A tryptophan sits on a loop of the target, a LacI/GalR-like sensor domain protein from Actinomycetes, offering a broad aromatic face to any partner. Nearby runs a helix that mixes greasy and charged side chains. The design addressing this site is a 93-residue minibinder. All structures here, and all verdicts on whether binding improves, weakens or holds, are computed rather than measured.

The target sequence: MAYVSGPERHWSTQRRREGVERALAAAGLPLAPELVLLGQWSEAWGRAAAARLLRRDPEVDGVVCGSDQIARGVADGLREADAEVPGQVAIVGFDNWDVMVEAARPPLTTVDPNLTTLGRLAATRLMDAIDGRDLPSGVHLQPCDLILRQSSV

The starting binder: HGRFERAAELFLEIARKLAEKLFDDKEMIDQIIEALRDAFDGILNAKNADEGREKVREFVEKIFSEFGYSPPIIPYVSFVKGFLEKYVDLLAS

Folding the sequences together gives this model.
Amino acid sequence: MAYVSGPERHWSTQRRREGVERALAAAGLPLAPELVLLGQWSEAWGRAAAARLLRRDPEVDGVVCGSDQIARGVADGLREADAEVPGQVAIVGFDNWDVMVEAARPPLTTVDPNLTTLGRLAATRLMDAIDGRDLPSGVHLQPCDLILRQSSV
Amino acid sequence: HGRFERAAELFLEIARKLAEKLFDDKEMIDQIIEALRDAFDGILNAKNADEGREKVREFVEKIFSEFGYSPPIIPYVSFVKGFLEKYVDLLAS
Repeated sequence: MAYVSGPERHWSTQRRREGVERALAAAGLPLAPELVLLGQWSEAWGRAAAARLLRRDPEVDGVVCGSDQIARGVADGLREADAEVPGQVAIVGFDNWDVMVEAARPPLTTVDPNLTTLGRLAATRLMDAIDGRDLPSGVHLQPCDLILRQSSV
Repeated sequence: HGRFERAAELFLEIARKLAEKLFDDKEMIDQIIEALRDAFDGILNAKNADEGREKVREFVEKIFSEFGYSPPIIPYVSFVKGFLEKYVDLLAS
């Protein structure tokens, strides 16, 4: 398993890395440091990272990407190296931005953080507060969804 | 519209604080918040919900056109878009 993501100092890169490491550890699949590739939030970086991954570990069979944009680049790089997706290498993205993920070839499995839903809730909660209504206390945890597409199944 | 104007000002404060946690570029943050203020002004002056939704689409398109689709931008815009969509619906009700 590999993790390909954006700039090392970005908060989202590190938080998503932590989540991936925890999930893989729970499945008994450690994430080797040499298979963590950090660069930029771009398709071009994803493409370059795919080539680098295949050189470092030709047996790599799965790539978690920090964004759908990177995931599209990884898919392109694997295709250029004649690695099948998902047959040889499965790809999972992040964001579930419709235009990005449905236009990808193959279409991307991705994590949807459901932030539009959270935004709608925030509007409701803010109007309730302005109207003097009681608000739930504490932290609201918005569940993510895994949206399966052809890049992993 | 007094409640809705207050909601817009409070959300602009929230959106700025969130952007400051996600982005390192103060000029970019200022541009995003200015565009968001313009979106609220457009929504508050809209004749109906459809015009309001058009202002939301214009905001989303402007931010992606100017700043791209990097991961901090997509989740941030998704959250703000959700707020604006509901704000339009509540204003129209």

Each round mutates the incumbent, the best design so far, and is compared with it.

Q: What does L to E at position 10 do?

A: The variant ranks far lower. In the binder's first helix, L10 rests against the target's L126 and I130. With glutamate, the binder has no reliable placement, probably because a charge is costly to bury against those greasy side chains.

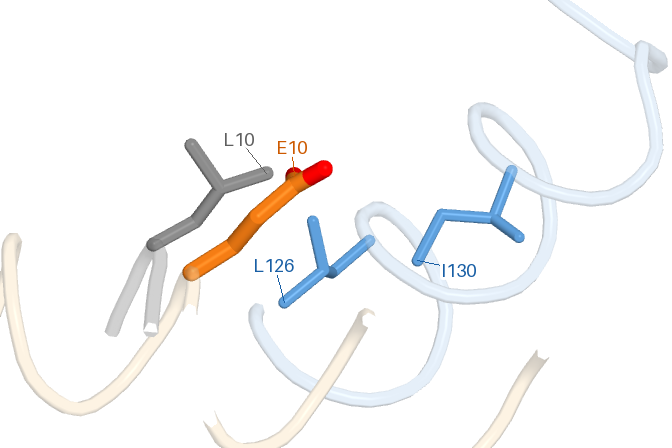
L to E at position 10 beside target L126 and I130, with the old side chain gray, the new one orange and target residues blue. Throughout, dashed lines are the polar contacts of just the one model drawn; a bond that most other predictions lack is treated as absent in the text.

Q: How does Y to W at position 69 fare?

A: It ranks about level, so the incumbent stays. The loop tyrosine leans on the target's M100, whereas tryptophan only grazes the target's W97. The larger ring seems to buy nothing.

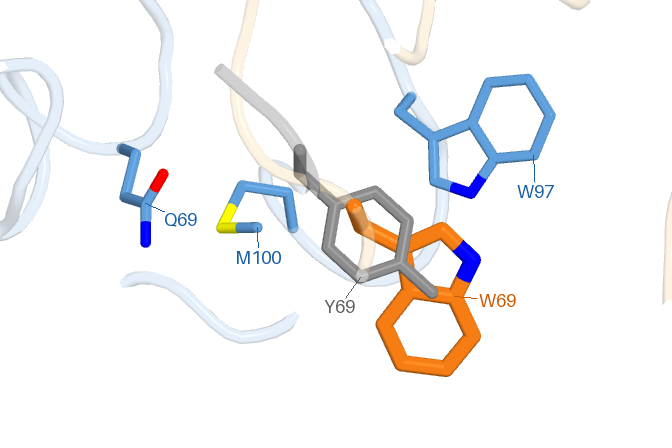
Y to W at position 69, with target Q69, W97 and M100.

Q: What about P to K at position 71, F to W at 79 and Y to P at 87?

A: Together they rank far lower, with no dependable pose. All lie in the binder's fourth helix, where P71 meets the target's W41 and S67, F79 covers L118, G119 and A122, and Y87 brushes A123. Proline could disrupt the helix at 87, but the added charge or bulk could also be responsible.

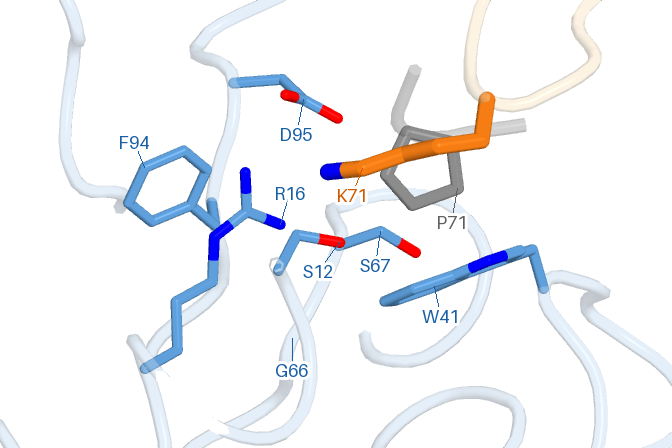
P to K at position 71, near target R16, W41, S67 and D95.

Q: What comes of V to A at position 60, G to Q at 82 and F to L at 83?

A: This trio ranks far lower, and its placement is uncertain. The binder's V60 touches the target's W97, G82 skims T116, G119 and R120, and F83 lies over A122, A123 and L126. Two hydrophobic contacts shrink while a side chain appears where room may be scarce, and their effects cannot be separated.

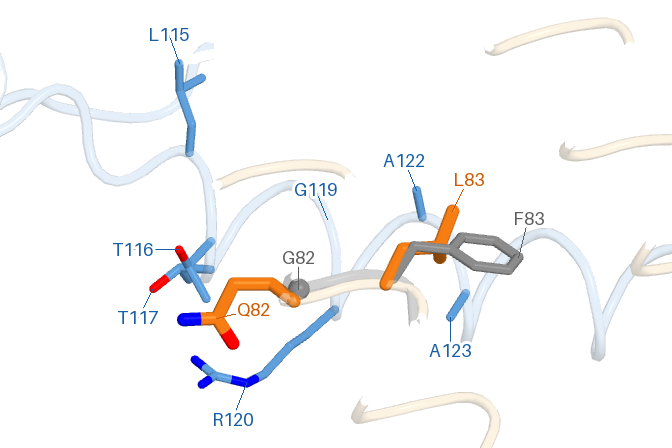
F to L at position 83 and G to Q at 82, laid onto the earlier pose near target T116, G119, R120 and A123.

Q: And P to T at position 72?

A: It ranks lower. The binder's P72, early in the fourth helix, sits against the target's W41, while the threonine variant has no trustworthy pose. Proline rings often nestle against aromatic faces and suit a helix's first turn, so either advantage may be lost.

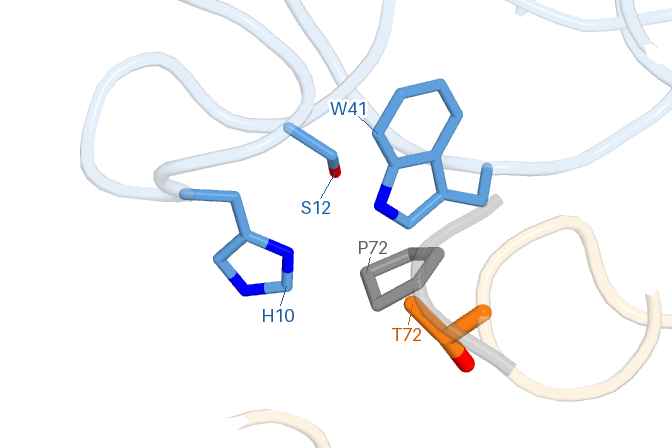
P to T at position 72, with target H10, S12 and W41.

Q: What happens with P to S at position 71 and F to Y at 79?

A: The pair ranks lower. The binder shifts, and its S71 barely reaches the target's S151, where proline met W41 and S67. Y79 keeps phenylalanine's partners and adds the target's P143, but binder V60 loses W97 and I74 loses D95. Perhaps the new hydroxyl at 79 fits poorly on a nonpolar patch.

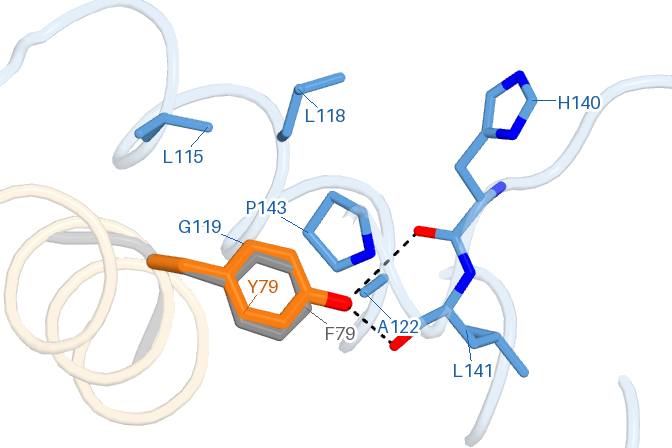
F to Y at position 79, with the old binder laid onto the new pose near target L118, G119, A122 and P143.

Q: How about F to Y at both positions 4 and 79?

A: The result ranks far lower and cannot be placed with confidence. The binder's F4 lies against the target's M127, so both hydroxyls arrive at hydrophobic contacts. Tyrosine at 79 now features in two setbacks, though it is not tested alone.

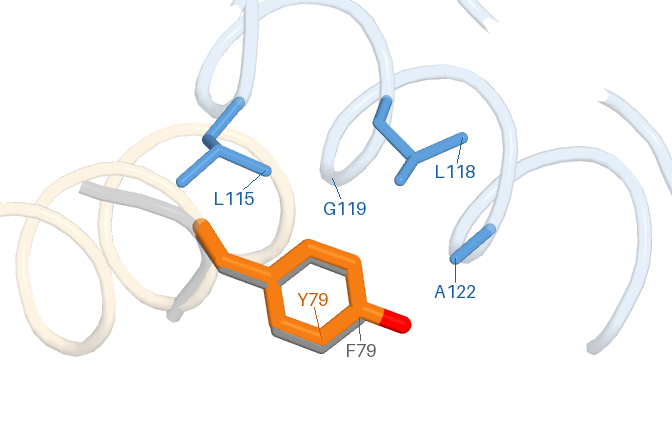
F to Y at position 79, with target L115, L118, G119 and A122.

Q: What follows from I to K at position 74, F to L at 83 and K to M at 86?

A: They rank lower, leaving the pose unresolved. In the incumbent, I74 meets the target's D95 and W97, and K86 lies along R120 and A123. Lysine at 74 might pair with D95, but it gives up a branched hydrophobic group beside W97, while leucine offers less surface at 83. Any of the three could be at fault.

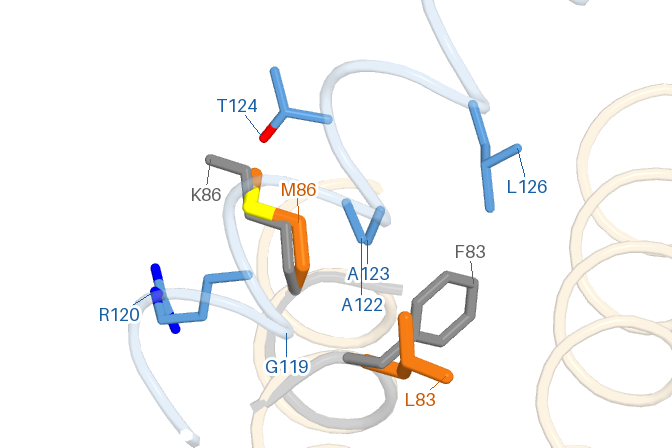
F to L at position 83 and K to M at 86, near target R120, A122, A123 and L126.

Q: Where do R to Y at position 3, L to I at 10 and K to S at 86 lead?

A: To a lower rank, with no reliable pose. The binder's R3 lies over the target's M127 and I130 and forms a salt bridge with D131, which tyrosine cannot do. That loss is a plausible cause, as are the reshaped side chain at 10 and the shorter one at 86.

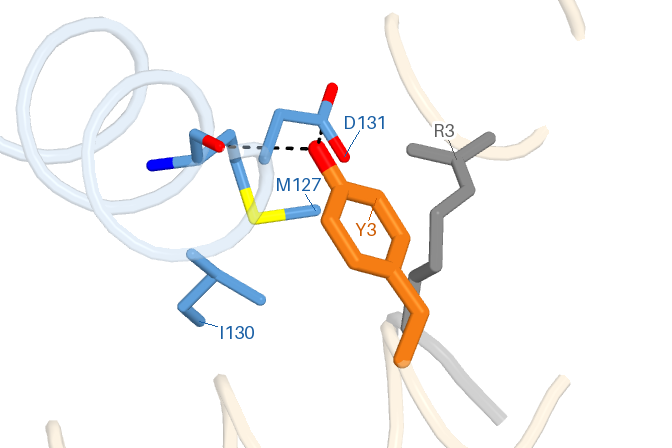
R to Y at position 3, with target M127, I130 and D131.

Q: What does F to W at position 4 do?

A: The rank is essentially unchanged, and the incumbent remains. Tryptophan keeps the contact with the target's M127. Binder D24 gains a salt bridge to the target's R9, while binder R3 and R6 lose touch with I130, so the changes may cancel.

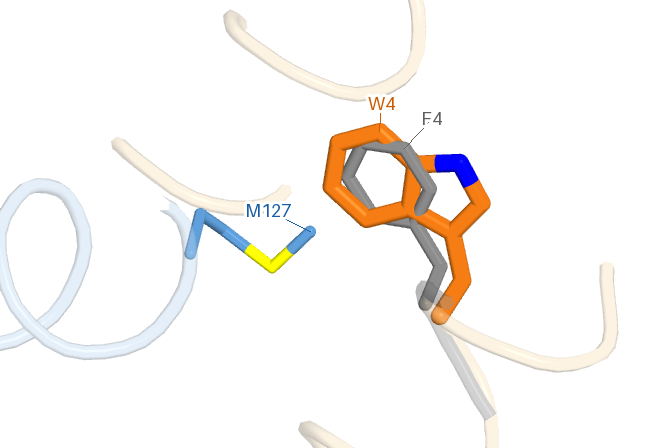
F to W at position 4, beside target M127.

Q: What about F to Y at position 11, F to M at 64 and I to G at 74?

A: The variant ranks far lower, and no convincing pose emerges. The binder's F11 only brushes the target's L126, but F64, in the third helix, and I74 both lean on W97. Thinning that cover may be costly, and glycine can also loosen a helix.

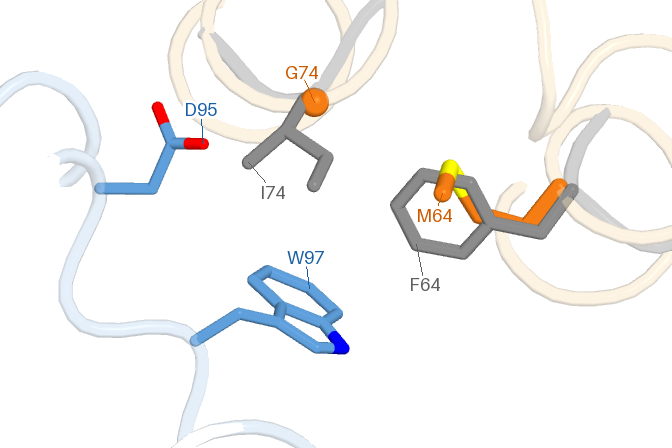
I to G at position 74 and F to M at 64, laid onto the earlier pose near target D95 and W97.

Q: How do A to L at position 7, P to S at 71 and K to Q at 86 fare?

A: They rank higher, and all three enter the new incumbent. The binder's L7 settles against the target's L126, M127 and I130, which alanine hardly reached. S71 stays beside W41 and hydrogen-bonds to the target's R16. Q86 keeps lysine's neighbors and hydrogen-bonds to R120 and T124, while removing a positive charge next to that arginine.

Elsewhere, binder I14 reaches L126, and D24 and D89 form salt bridges with target R9 and R120. Binder L10, V60 and Y69 lose I130, W97 and M100, respectively. No mutation can take sole credit, but serine at 71 evidently can belong to a better design.

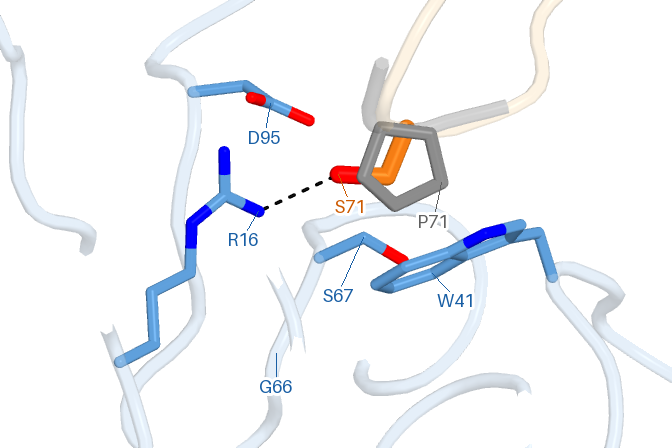
P to S at position 71, with target R16, W41, S67 and D95.

Q: What comes of P to M at position 75?

A: It ranks far higher and is carried forward. Proline only skims the target's R16, D95 and L115, whereas methionine makes real contact with L115, and binder S71 gains a hydrogen bond to D95. The hydrophobic reach may help, as may relieving the fourth helix of a proline.

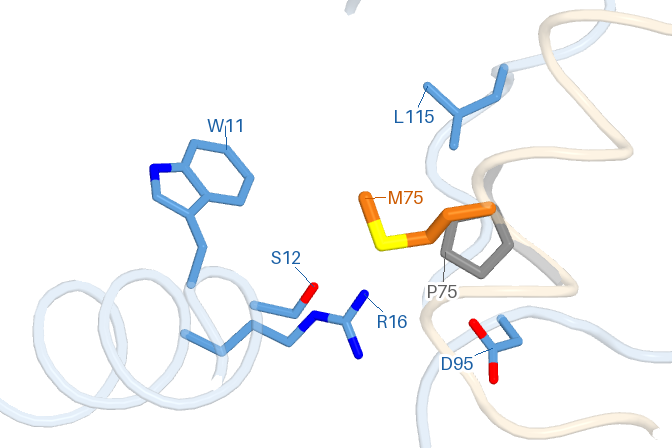
P to M at position 75, near target R16, D95 and L115.

Q: And Y to H at position 69 with M to S at 75?

A: This pair ranks higher and becomes the incumbent. Histidine touches the target's W97, as the binder's tyrosine does by this stage. S75 trades the L115 contact for a hydrogen bond to the target's R16. Either mutation could drive the gain, but position 75 apparently need not be greasy. What methionine and serine share is that neither is proline.

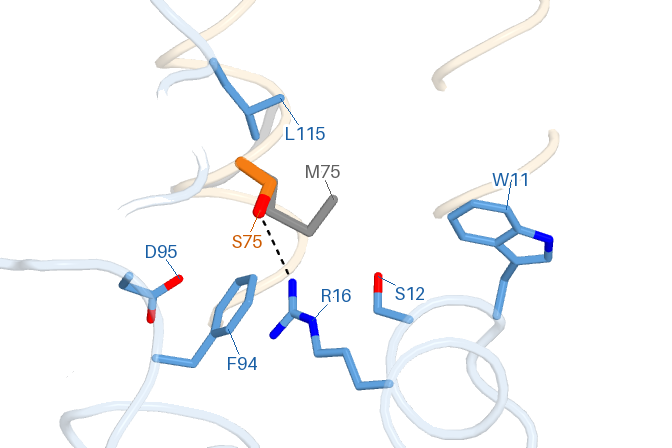
M to S at position 75, near target R16, F94, D95 and L115.

Q: What happens with G to T at position 82?

A: It ranks far lower. Threonine presses on the target's T116, G119 and R120, which glycine merely skims. Binder F11 and D24 add contacts with target L126 and R9, but S78 loses its backbone hydrogen bond to T116, F83 loses G119 and L7 loses M127. The branched side chain probably wedges the helices apart.

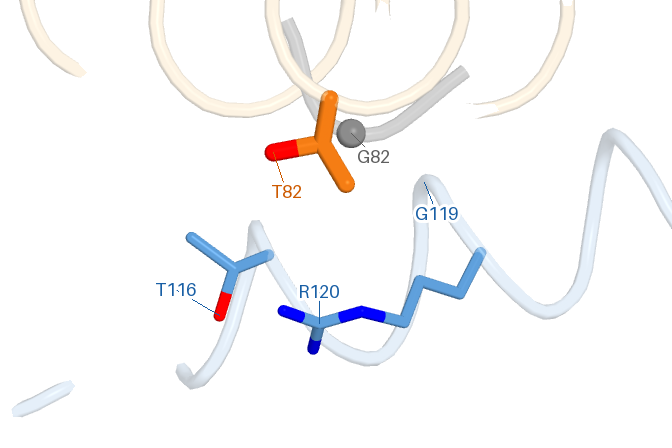
G to T at position 82, with target T116, G119 and R120.

Q: What about D to E at position 24, S to I at 71 and S to D at 78?

A: The combination ranks far lower. In a binder loop, E24 fails to keep aspartate's salt bridge to the target's R9. I71 touches W41 and S67 but cannot replace serine's hydrogen bonds to R16 and D95, and D78 retains the backbone bond to T116. Binder L22, S70 and I74 lose target W11, W41 and D95, respectively. The missing polar links are likely contributors.

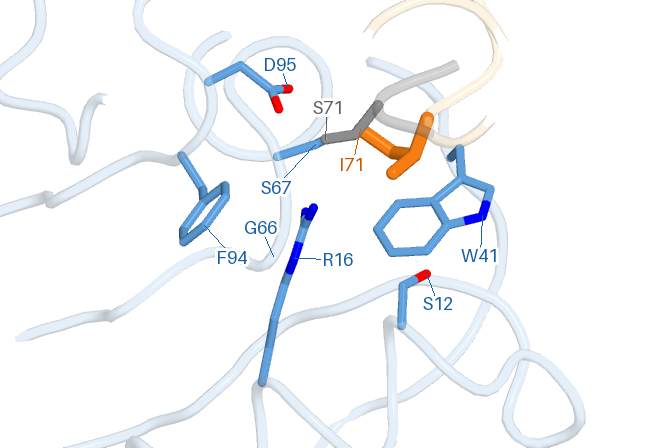
S to I at position 71, near target R16, W41, S67 and D95.

Q: How do D to S at position 24 and F to W at 83 fare?

A: They rank lower, so neither is kept. S24 has no steady target partner in place of R9. W83 covers the same target residues as phenylalanine, G119, A122, A123 and L126, while binder R3 slips off M127. The lost salt bridge, the extra bulk or both may be responsible.

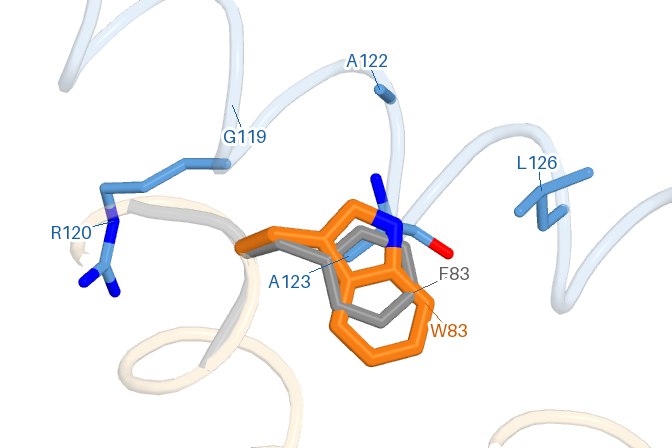
F to W at position 83, near target G119, A122, A123 and L126.

The best design overall carries A to L at position 7, Y to H at 69, P to S at 71 and 75, and K to Q at 86. It ranks far higher than the start, and its interface is predicted with confidence.

The final binder: HGRFERLAELFLEIARKLAEKLFDDKEMIDQIIEALRDAFDGILNAKNADEGREKVREFVEKIFSEFGHSSPIISYVSFVKGFLEQYVDLLAS

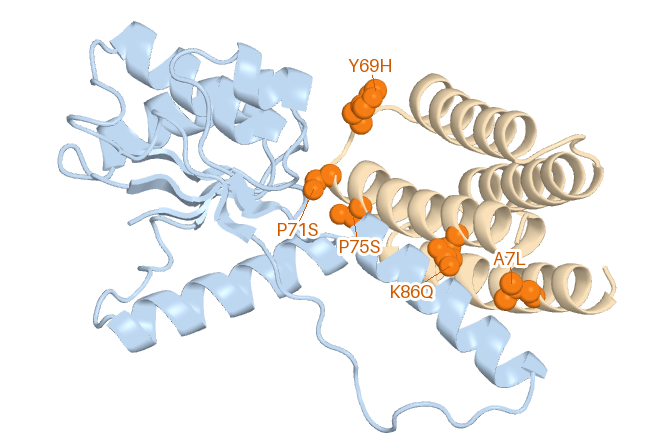
The final complex, with the target pale blue, the binder pale orange and side chains that differ from the start as orange spheres.

The predictions favor hydrophobic cover along the target's helix: binder L7 and L10 on the patch around L126 and I130, F79 over L118, G119 and A122, and F83 over A122, A123 and L126. Between those phenylalanines, glycine at 82 appears to allow a close approach. Binder P72 suits the target's W41, and I74 suits W97.

Around these contacts, the predictions favor well-placed polar partners. Binder S71 and S75 hydrogen-bond to the target's R16, with S71 also reaching D95, and Q86 bonds to T124. Salt bridges join binder R3 to D131, D24 to R9, and E85 and D89 to R120.

The clearest things to avoid, each tested alone, are glutamate at 10, threonine at 72 or 82, and proline at 75. Tyrosine at 79, replacements for F83 or I74, and giving up D24 also look unfavorable, though that evidence comes only from combined mutations.